User: The target is the VWFC domain of the Drosophila dorsal-ventral patterning protein Sog: TECQFGKVLRELGSTWYADLGPPFGVMYCIKCECVAIPKKRRIVARVQCRNIKNECPPAKCDDPISLPGKCCKTCP

The starting binder is an antibody Fv: VH: QITLKESGPTLVKPTQTLTLTCSFSGFSLSGPFLFVGWIRQPPGKALEWLALINSDDDTEHTTSLKTRLTISKDTSKNQVVLTMTNMDPVDTATYYCARTPNFLAAGFHAIAIWGQGTTVTVSS VL: ELVLTQPPSVSAAPGQKVTISCSGSSSNIGSSDVSWYQQLPGTAPKLLIYDDNKRLSGIPDRFSGSKSGTSATLGITGLQTGDEADYYCGTIDISLSTEVFGGGTELTVL

Predicted starting complex, target first:
């Protein structure tokens, strides 16, 4: 009823950004979710991850910046 | 502190089965997106990935060699094993094991931690 | 059979700048993160750049990566004789559901 991601257990329905550990650290454009998947006659918990770069809103400025902890560029 | 080391025969004859072992330390396989896998490089030629495995025994194999490759793990020994059947002289290469986070659906590709490699010669 | 195309060789004098291209398609470079590897003679490959343009810790800032459309570029400035190596790009091809590497580029520092 929980998902394992690395050394961490995640509750069903939780979301997090993929922490790949050294040397990469947290990849803020890779969003993961612990989902319930039907498998035969039972429900299993699975981690699903996706790249969310394409979900970023267009920046409304000429020189958007990347902030620590954010996937999407933002305007100062 | 994270290491991987390849071991196995350095010389095999055509048609024989190659078994290579990757022994690793400083981490354990955990979660569905941490993989250990194998990449080879024939002398003077490009890198070719071969196979990957994670803690759940999810595996991927390069399509061209899928029928010849088996990858498995022994979690109690921190080992991953590659078996390749029907060896041919063209399979002569340096074989590397590596640790990679594999997020195929997220399009992430980066291999930061490689073993030193082991050279396997296939010759009569 | 190579999905990613790199020039077979490039050369430049010490101190100069060189770029190495990696051409692919919308199913690989156009949709997936690009990584770059340096392979010195007789050694395992070493990751330089990941996520298109991020340097791995310890890699000098004279190495840079960029991507435009379906093409990626590794840039090296201030060339040193120690930079003589083979360089590979790598990524995921989503239509093949597999990792792919370029054919490699041999850098010679004259």
């Amino acid at each position: 009823t929980e998902c394992q991601f690395g050394k961490v257990l995640r509750e069903l329905g939780s979301t997090w950004y993929a922490d790949l550990g050294p040397p990469f650290g947290v990849m803020y454009c890779i969003k993961c979710e612990c989902v319930a998947i039907p498998k035969k006659r039972r429900i299993v918990a699975r981690v699903q991850c996706r790249n969310i770069k394409n979900e970023c809103p267009p920046a409304k400025c000429d020189d958007p910046i990347s902030l620590p902890g954010k996937c999407c560029k933002t305007c100062p | 502190q994270i290491t991987l080391k390849e071991s196995g025969p350095t010389l095999v004859k055509p048609t024989q089965t190659l078994t290579l072992t990757c022994s690793f330390s400083g981490f354990s396989l955990s979660g569905p997106f941490l993989f250990v896998g194998w990449i080879r490089q024939p002398p003077g030629k490009a890198l070719e990935w071969l196979a990957l495995i994670n803690s759940d025994d999810d595996t991927e194999h390069t399509t061209s060699l899928k029928t010849r490759l088996t990858i498995s793990k022994d979690t109690s020994k921190n080992q991953v094993v590659l078996t390749m059947t029907n060896m041919d002289p063209v399979d002569t290469a340096t074989y590397y094991c590596a640790r990679t986070p594999n997020f195929l659906a997220a399009g992430f590709h980066a291999i930061a931690i490689w073993g030193q490699g082991t050279t396997v010669t296939v010759s009569s | 059979e190579l999905v990613l195309t790199q020039p077979p060789s490039v050369s430049a004098a010490p101190g100069q700048k060189v770029t190495i291209s990696c051409s692919g398609s919308s199913s690989n470079i156009g949709s997936s993160d690009v990584s770059w590897y340096q392979q010195l003679p007789g050694t395992a490959p070493k990751l330089l750049i990941y996520d298109d343009n991020k340097r791995l810790s310890g890699i000098p800032d004279r190495f840079s990566g960029s991507k435009s459309g379906t093409s990626a570029t590794l840039g090296i400035t201030g060339l040193q004789t120690g930079d003589e190596a083979d360089y590979y790009c790598g990524t995921i091809d989503i239509s093949l559901s597999t990792e792919v590497f370029g054919g490699g580029t041999e850098l010679t520092v004259l």

Where does it sit?

Model: Its heavy chain (HC) covers a hydrophobic surface including target F5, L20, P23, F24, M27, I30 and C49. The light chain (LC) helps enclose target F24 and pairs aspartates with target K53. All structures and outcomes here are computed predictions, not measurements. Numbering is sequential along each chain, and residues without HC or LC belong to the target.

User: Consider HC F33Y/P101F/F103I. Does it raise, lower or preserve binding?

Model: It raises predicted binding, so these swaps carry forward. HC F101 keeps proline's contacts with L20 and F24, perhaps covering them more fully with its larger ring. HC Y33 keeps F5 but leaves V47 and C49, while HC I103 keeps I30 and C49 but gives up F5, A18 and L20. No single swap can be credited.

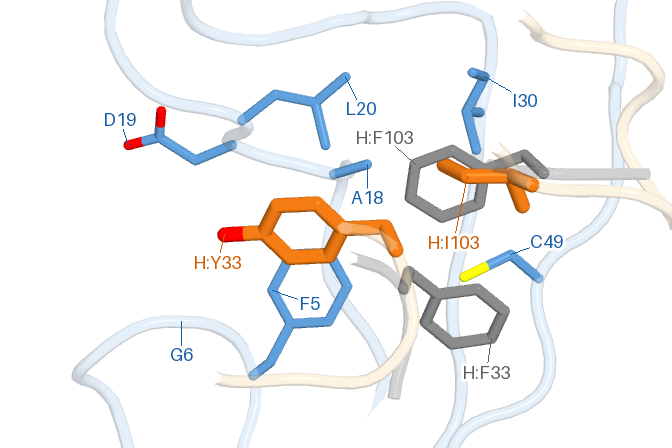
HC F103I and HC F33Y near target F5, I30 and C49, with old side chains gray, new ones orange and target residues blue. The close-ups each come from a single predicted structure, whose polar contacts are dashed; the discussion ignores those that don't recur across predictions.

User: Is this binder improved by HC P32V/F101Y/A106Y?

Model: It appears not; predicted binding worsens sharply. HC A106 lay against I30, R50 and N51, its backbone hydrogen-bonding to N51. Tyrosine trades these for Q48 and C49, suggesting it is too bulky for the original niche. HC V32 reaches V47 and HC Y101 hydrogen-bonds to the L20 backbone, but HC I103 loses I30.

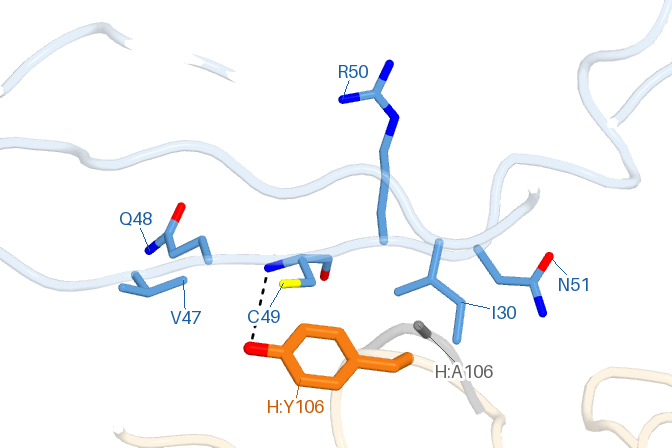
HC A106Y near target Q48, C49, R50 and N51.

User: How would HC A110W/LC Y50W/LC L56Y change engagement?

Model: It weakens modelled engagement. Each larger side chain keeps its partners, with HC W110 adding L20 and LC Y56 adding F24. However, HC F108 loses both L20 and F24, so the new rings may crowd out existing packing.

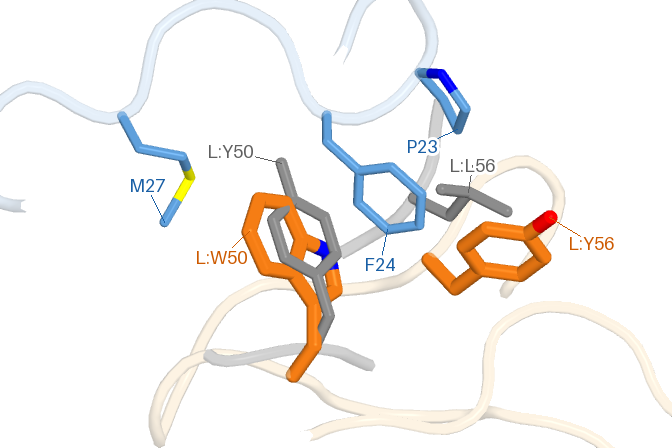
LC Y50W/L56Y near target P23, F24 and M27.

User: Is the HC S30N/S55K/F101Y variant worse than the best design so far?

Model: Yes, it is predicted to be worse. HC 30 still only grazes G6, and HC 55 stays out of steady contact. HC Y101 again bonds to the L20 backbone, while HC F108 loses F24. The hydroxyl may suit this greasy patch poorly.

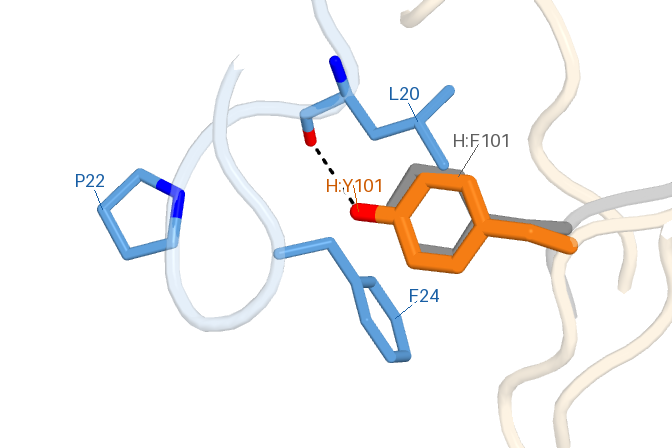
HC F101Y near target L20, P22 and F24.

User: What happens if we go with HC N102R/HC A112D/LC N53D?

Model: Predicted binding improves, making this the best design so far. LC 53, previously unengaged, forms a salt bridge with K73, a plausible source of the gain. HC D112 rests against P23 and F24 as alanine did, and HC 102 has no steady contact before or after.

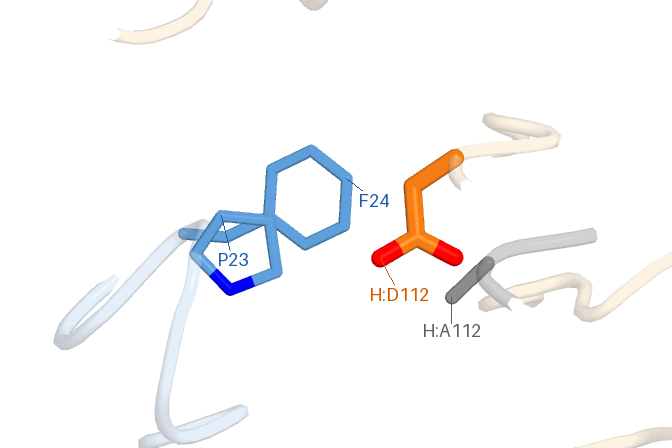
HC A112D beside target P23 and F24.

User: Consider HC F101P/LC D33S/LC D53S. Does binding rise, fall or hold?

Model: It falls steeply in the prediction. Proline at HC 101 keeps F24 but loses L20, and the serines remove salt bridges to K53 and K73. Packing and charge pairing go together, so their costs cannot be separated here.

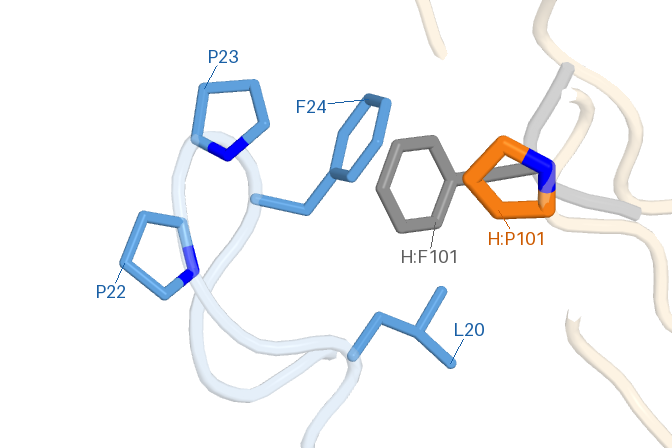
HC F101P near target L20, P23 and F24.

User: Is the binder improved by HC Y33E/R99W/D112I?

Model: It appears not; computed binding is far worse. Previously, HC Y33 met F5, L20 and C49, HC R99 brushed P22 and P23, and HC D112 met P23 and F24. The variant cannot be placed reliably, so no new contacts explain the drop, though glutamate seems a poor match for that hydrophobic surface.

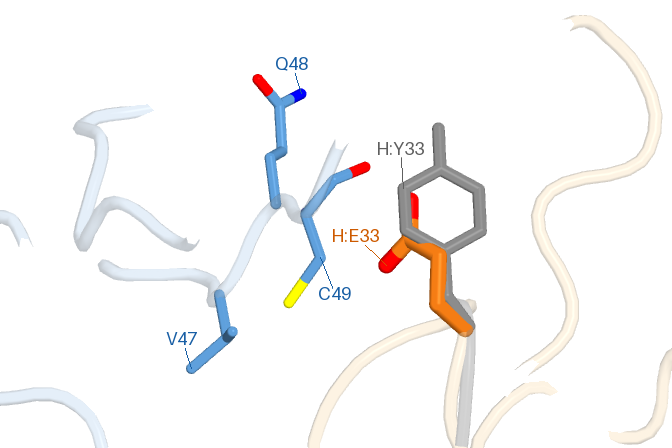
HC Y33E near target V47, Q48 and C49, with the old binder laid onto the new pose.

User: How would HC G31E/P32L/A105S change engagement?

Model: It strengthens predicted engagement, and these swaps are kept. Where alanine only skimmed C49 and R50, HC S105 hydrogen-bonds to the C49 backbone, possibly anchoring the loop to that strand. HC E31 settles against G6, while HC 32 loses F5. Nearby, HC F101 gains P23, and HC I103 takes over C49 from HC Y33.

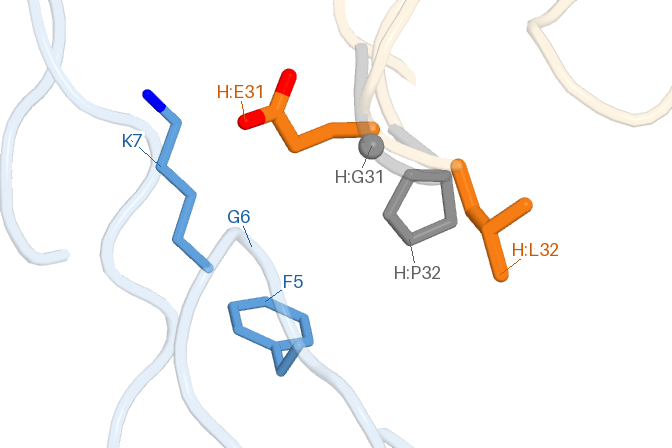
HC G31E/P32L near target F5, G6 and K7.

User: Is HC N54D/LC I92L/LC S97N worse than the best design so far?

Model: Yes, slightly, by prediction. None of these positions holds the target before or after. HC E31 loses G6 and HC F101 loses P23 as other packing appears, but the contacts offer no clear cause.

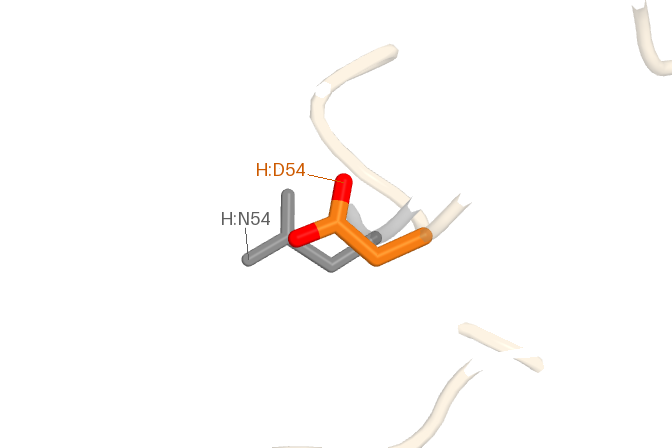
HC N54D, with no target residue close enough to draw.

User: What happens with HC Y33F/LC D33S/LC S97D?

Model: Binding is expected to weaken. HC F33 retains F5 and L20 without the hydroxyl, LC S33 gives up a K53 salt bridge, and LC 97 remains unengaged. Packing also shifts elsewhere, with HC F101 losing P23 and HC I103 trading C49 for L20.

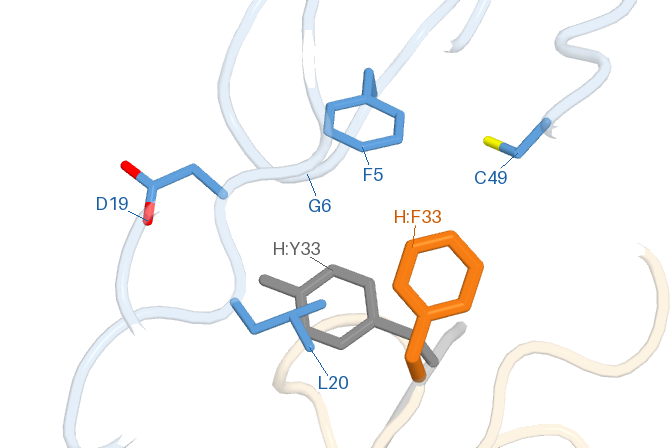
HC Y33F near target F5, L20 and C49.

User: Consider HC Y33L/HC D112M/LC Y50L. Does it raise, lower or preserve binding?

Model: It lowers predicted binding greatly, and the binder shifts on the target. Each position sheds a partner: HC 33 loses L20, HC 112 loses P23, and LC 50 loses F24. HC F101 also leaves P23 and F24, suggesting that the aromatic enclosure around this target loop matters.

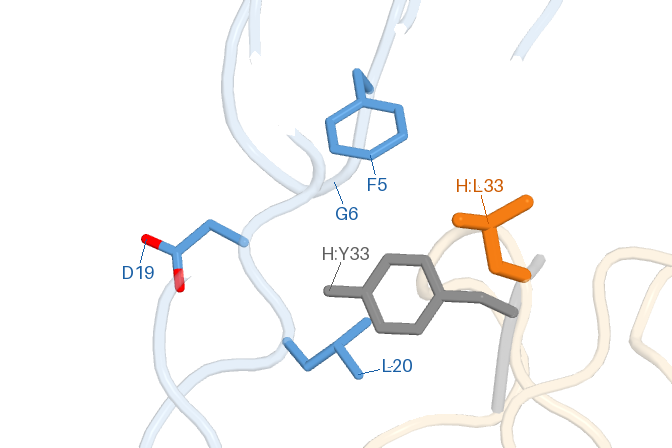
HC Y33L near target F5 and L20.

User: Is the binder improved by HC Y33F/LC D33S/LC I92L?

Model: It appears not; modelled binding worsens. HC F33 keeps F5 but loses L20, LC S33 drops its K53 pairing, and LC 92 stays off the target. Both variants combining HC Y33F with LC D33S fare worse, though neither separates the two.

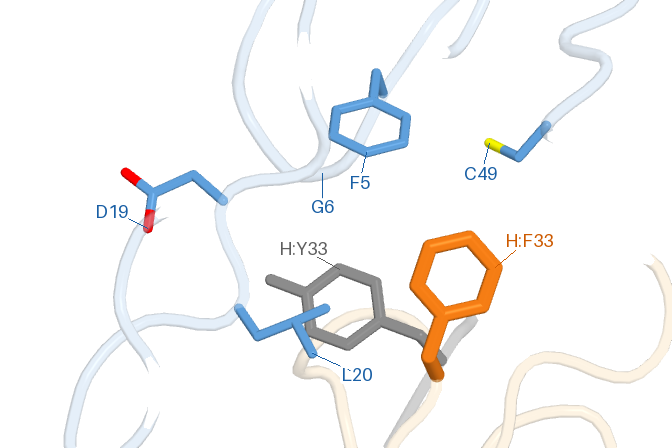
HC Y33F near target F5, G6 and L20.

User: How would HC F101I/HC I103L/LC D51M change engagement?

Model: It weakens predicted engagement substantially. HC I101 keeps L20 and F24 but misses P23, and LC M51 keeps M27 but cannot form a salt bridge with K53. HC L103 adds L20 to I30 and C49, which apparently cannot offset the lost ring and charge.

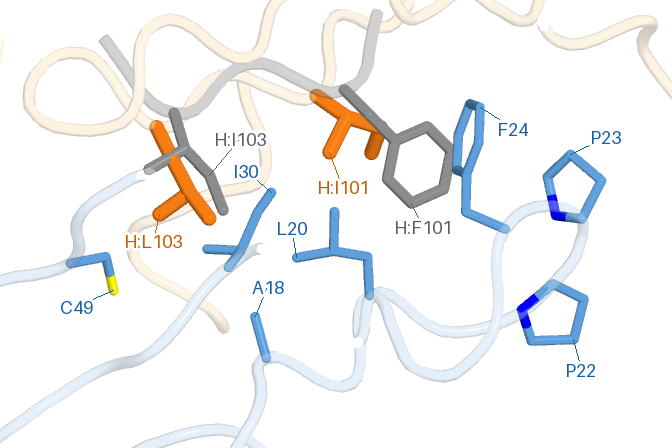
HC F101I/I103L near target L20, P23, F24 and I30.

User: Is HC I111T/LC D33S/LC S97N worse than the best design so far?

Model: No, it is predicted to be about equivalent, and is not adopted. HC 111 and LC 97 make no steady contact either way. LC S33 loses its K53 salt bridge, which therefore looks dispensable, perhaps because LC D51 and LC D52 also pair with that lysine. This points toward HC Y33F in the earlier paired losses, without proving it.

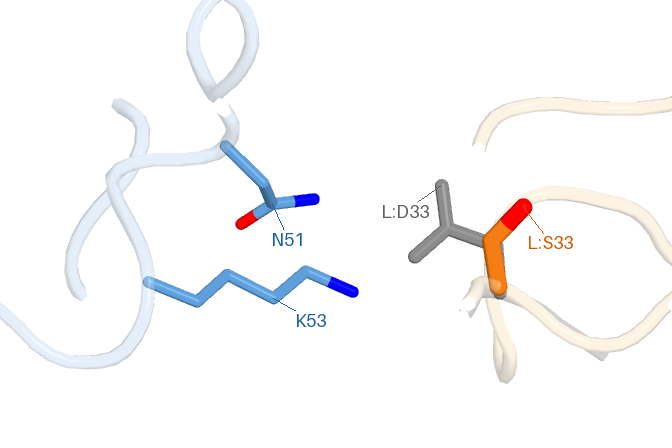
LC D33S near target N51 and K53.

User: What happens if we go with HC Y33N/HC D112L/LC D33L?

Model: Predicted binding is roughly unchanged, so the best design so far stands. HC N33 only brushes F5 and L20, where tyrosine packed, and HC L112 retains P23 and F24. LC L33 exchanges its salt bridge for packing against I30, N51 and K53, which may compensate for the missing ring.

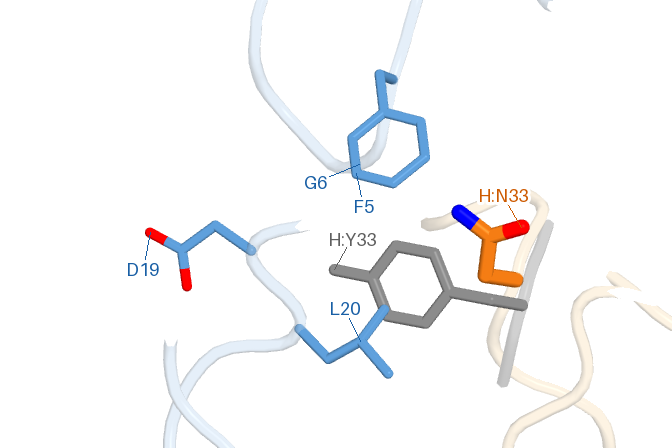
HC Y33N near target F5, G6 and L20.

User: Consider HC F108L/HC A110S/LC D52W. Does binding rise, fall or hold?

Model: Predicted binding falls sharply, and the pose moves. HC F108 spanned L20, F24, M27 and I30, whereas leucine holds none of them. HC S110 still meets F24, and LC W52 lies against K53 without the salt bridge. HC S105 also loses its bond to C49. Removing the central ring is a likely contributor.

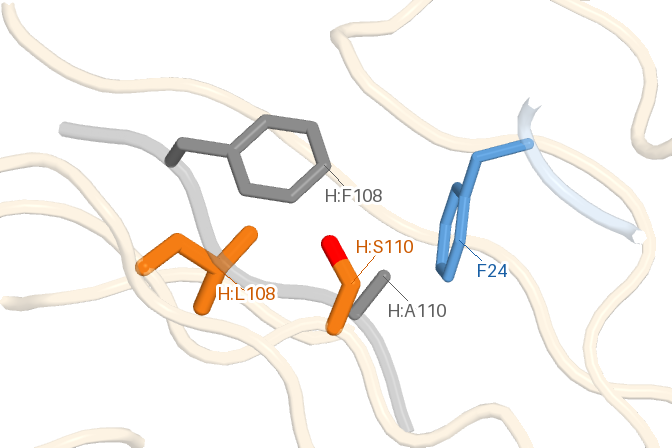
HC F108L/A110S near target F24, with the old binder laid onto the new pose.

User: Which design is best overall?

Model: The one carrying HC G31E/P32L/F33Y/P101F/N102R/F103I/A105S/A112D and LC N53D, predicted to bind far better than the start, with a confidently modelled interface: VH: QITLKESGPTLVKPTQTLTLTCSFSGFSLSELYLFVGWIRQPPGKALEWLALINSDDDTEHTTSLKTRLTISKDTSKNQVVLTMTNMDPVDTATYYCARTFRILSAGFHAIDIWGQGTTVTVSS VL: ELVLTQPPSVSAAPGQKVTISCSGSSSNIGSSDVSWYQQLPGTAPKLLIYDDDKRLSGIPDRFSGSKSGTSATLGITGLQTGDEADYYCGTIDISLSTEVFGGGTELTVL

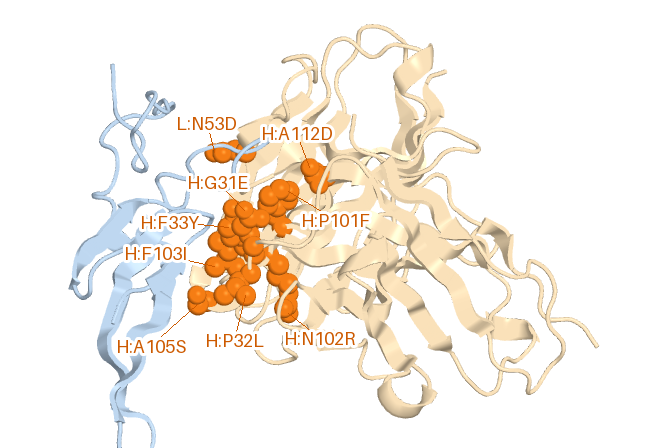
The final complex, with the target pale blue, the binder pale orange and changed side chains as orange spheres.

User: What does this target want from a binder?

Model: The predictions favor aromatic packing around L20, P23, F24 and M27, from phenylalanines at HC 101 and HC 108 and tyrosine at LC 50. They favor HC I103 against I30 and C49, HC S105 bonding to the C49 backbone, and small residues at HC 106 and HC 110. Tyrosine suits HC 33 beside F5, although asparagine is tolerated in one combination. Aspartates at LC 51, LC 52 and LC 53 complement K53 and K73, while LC 33 and HC 112 need not be acidic.

Since the swaps come in groups, these preferences are inferences. The predictions argue against shrinking the central rings, adding a hydroxyl at HC 101, crowding the small positions, or removing the charges at LC 51 through LC 53.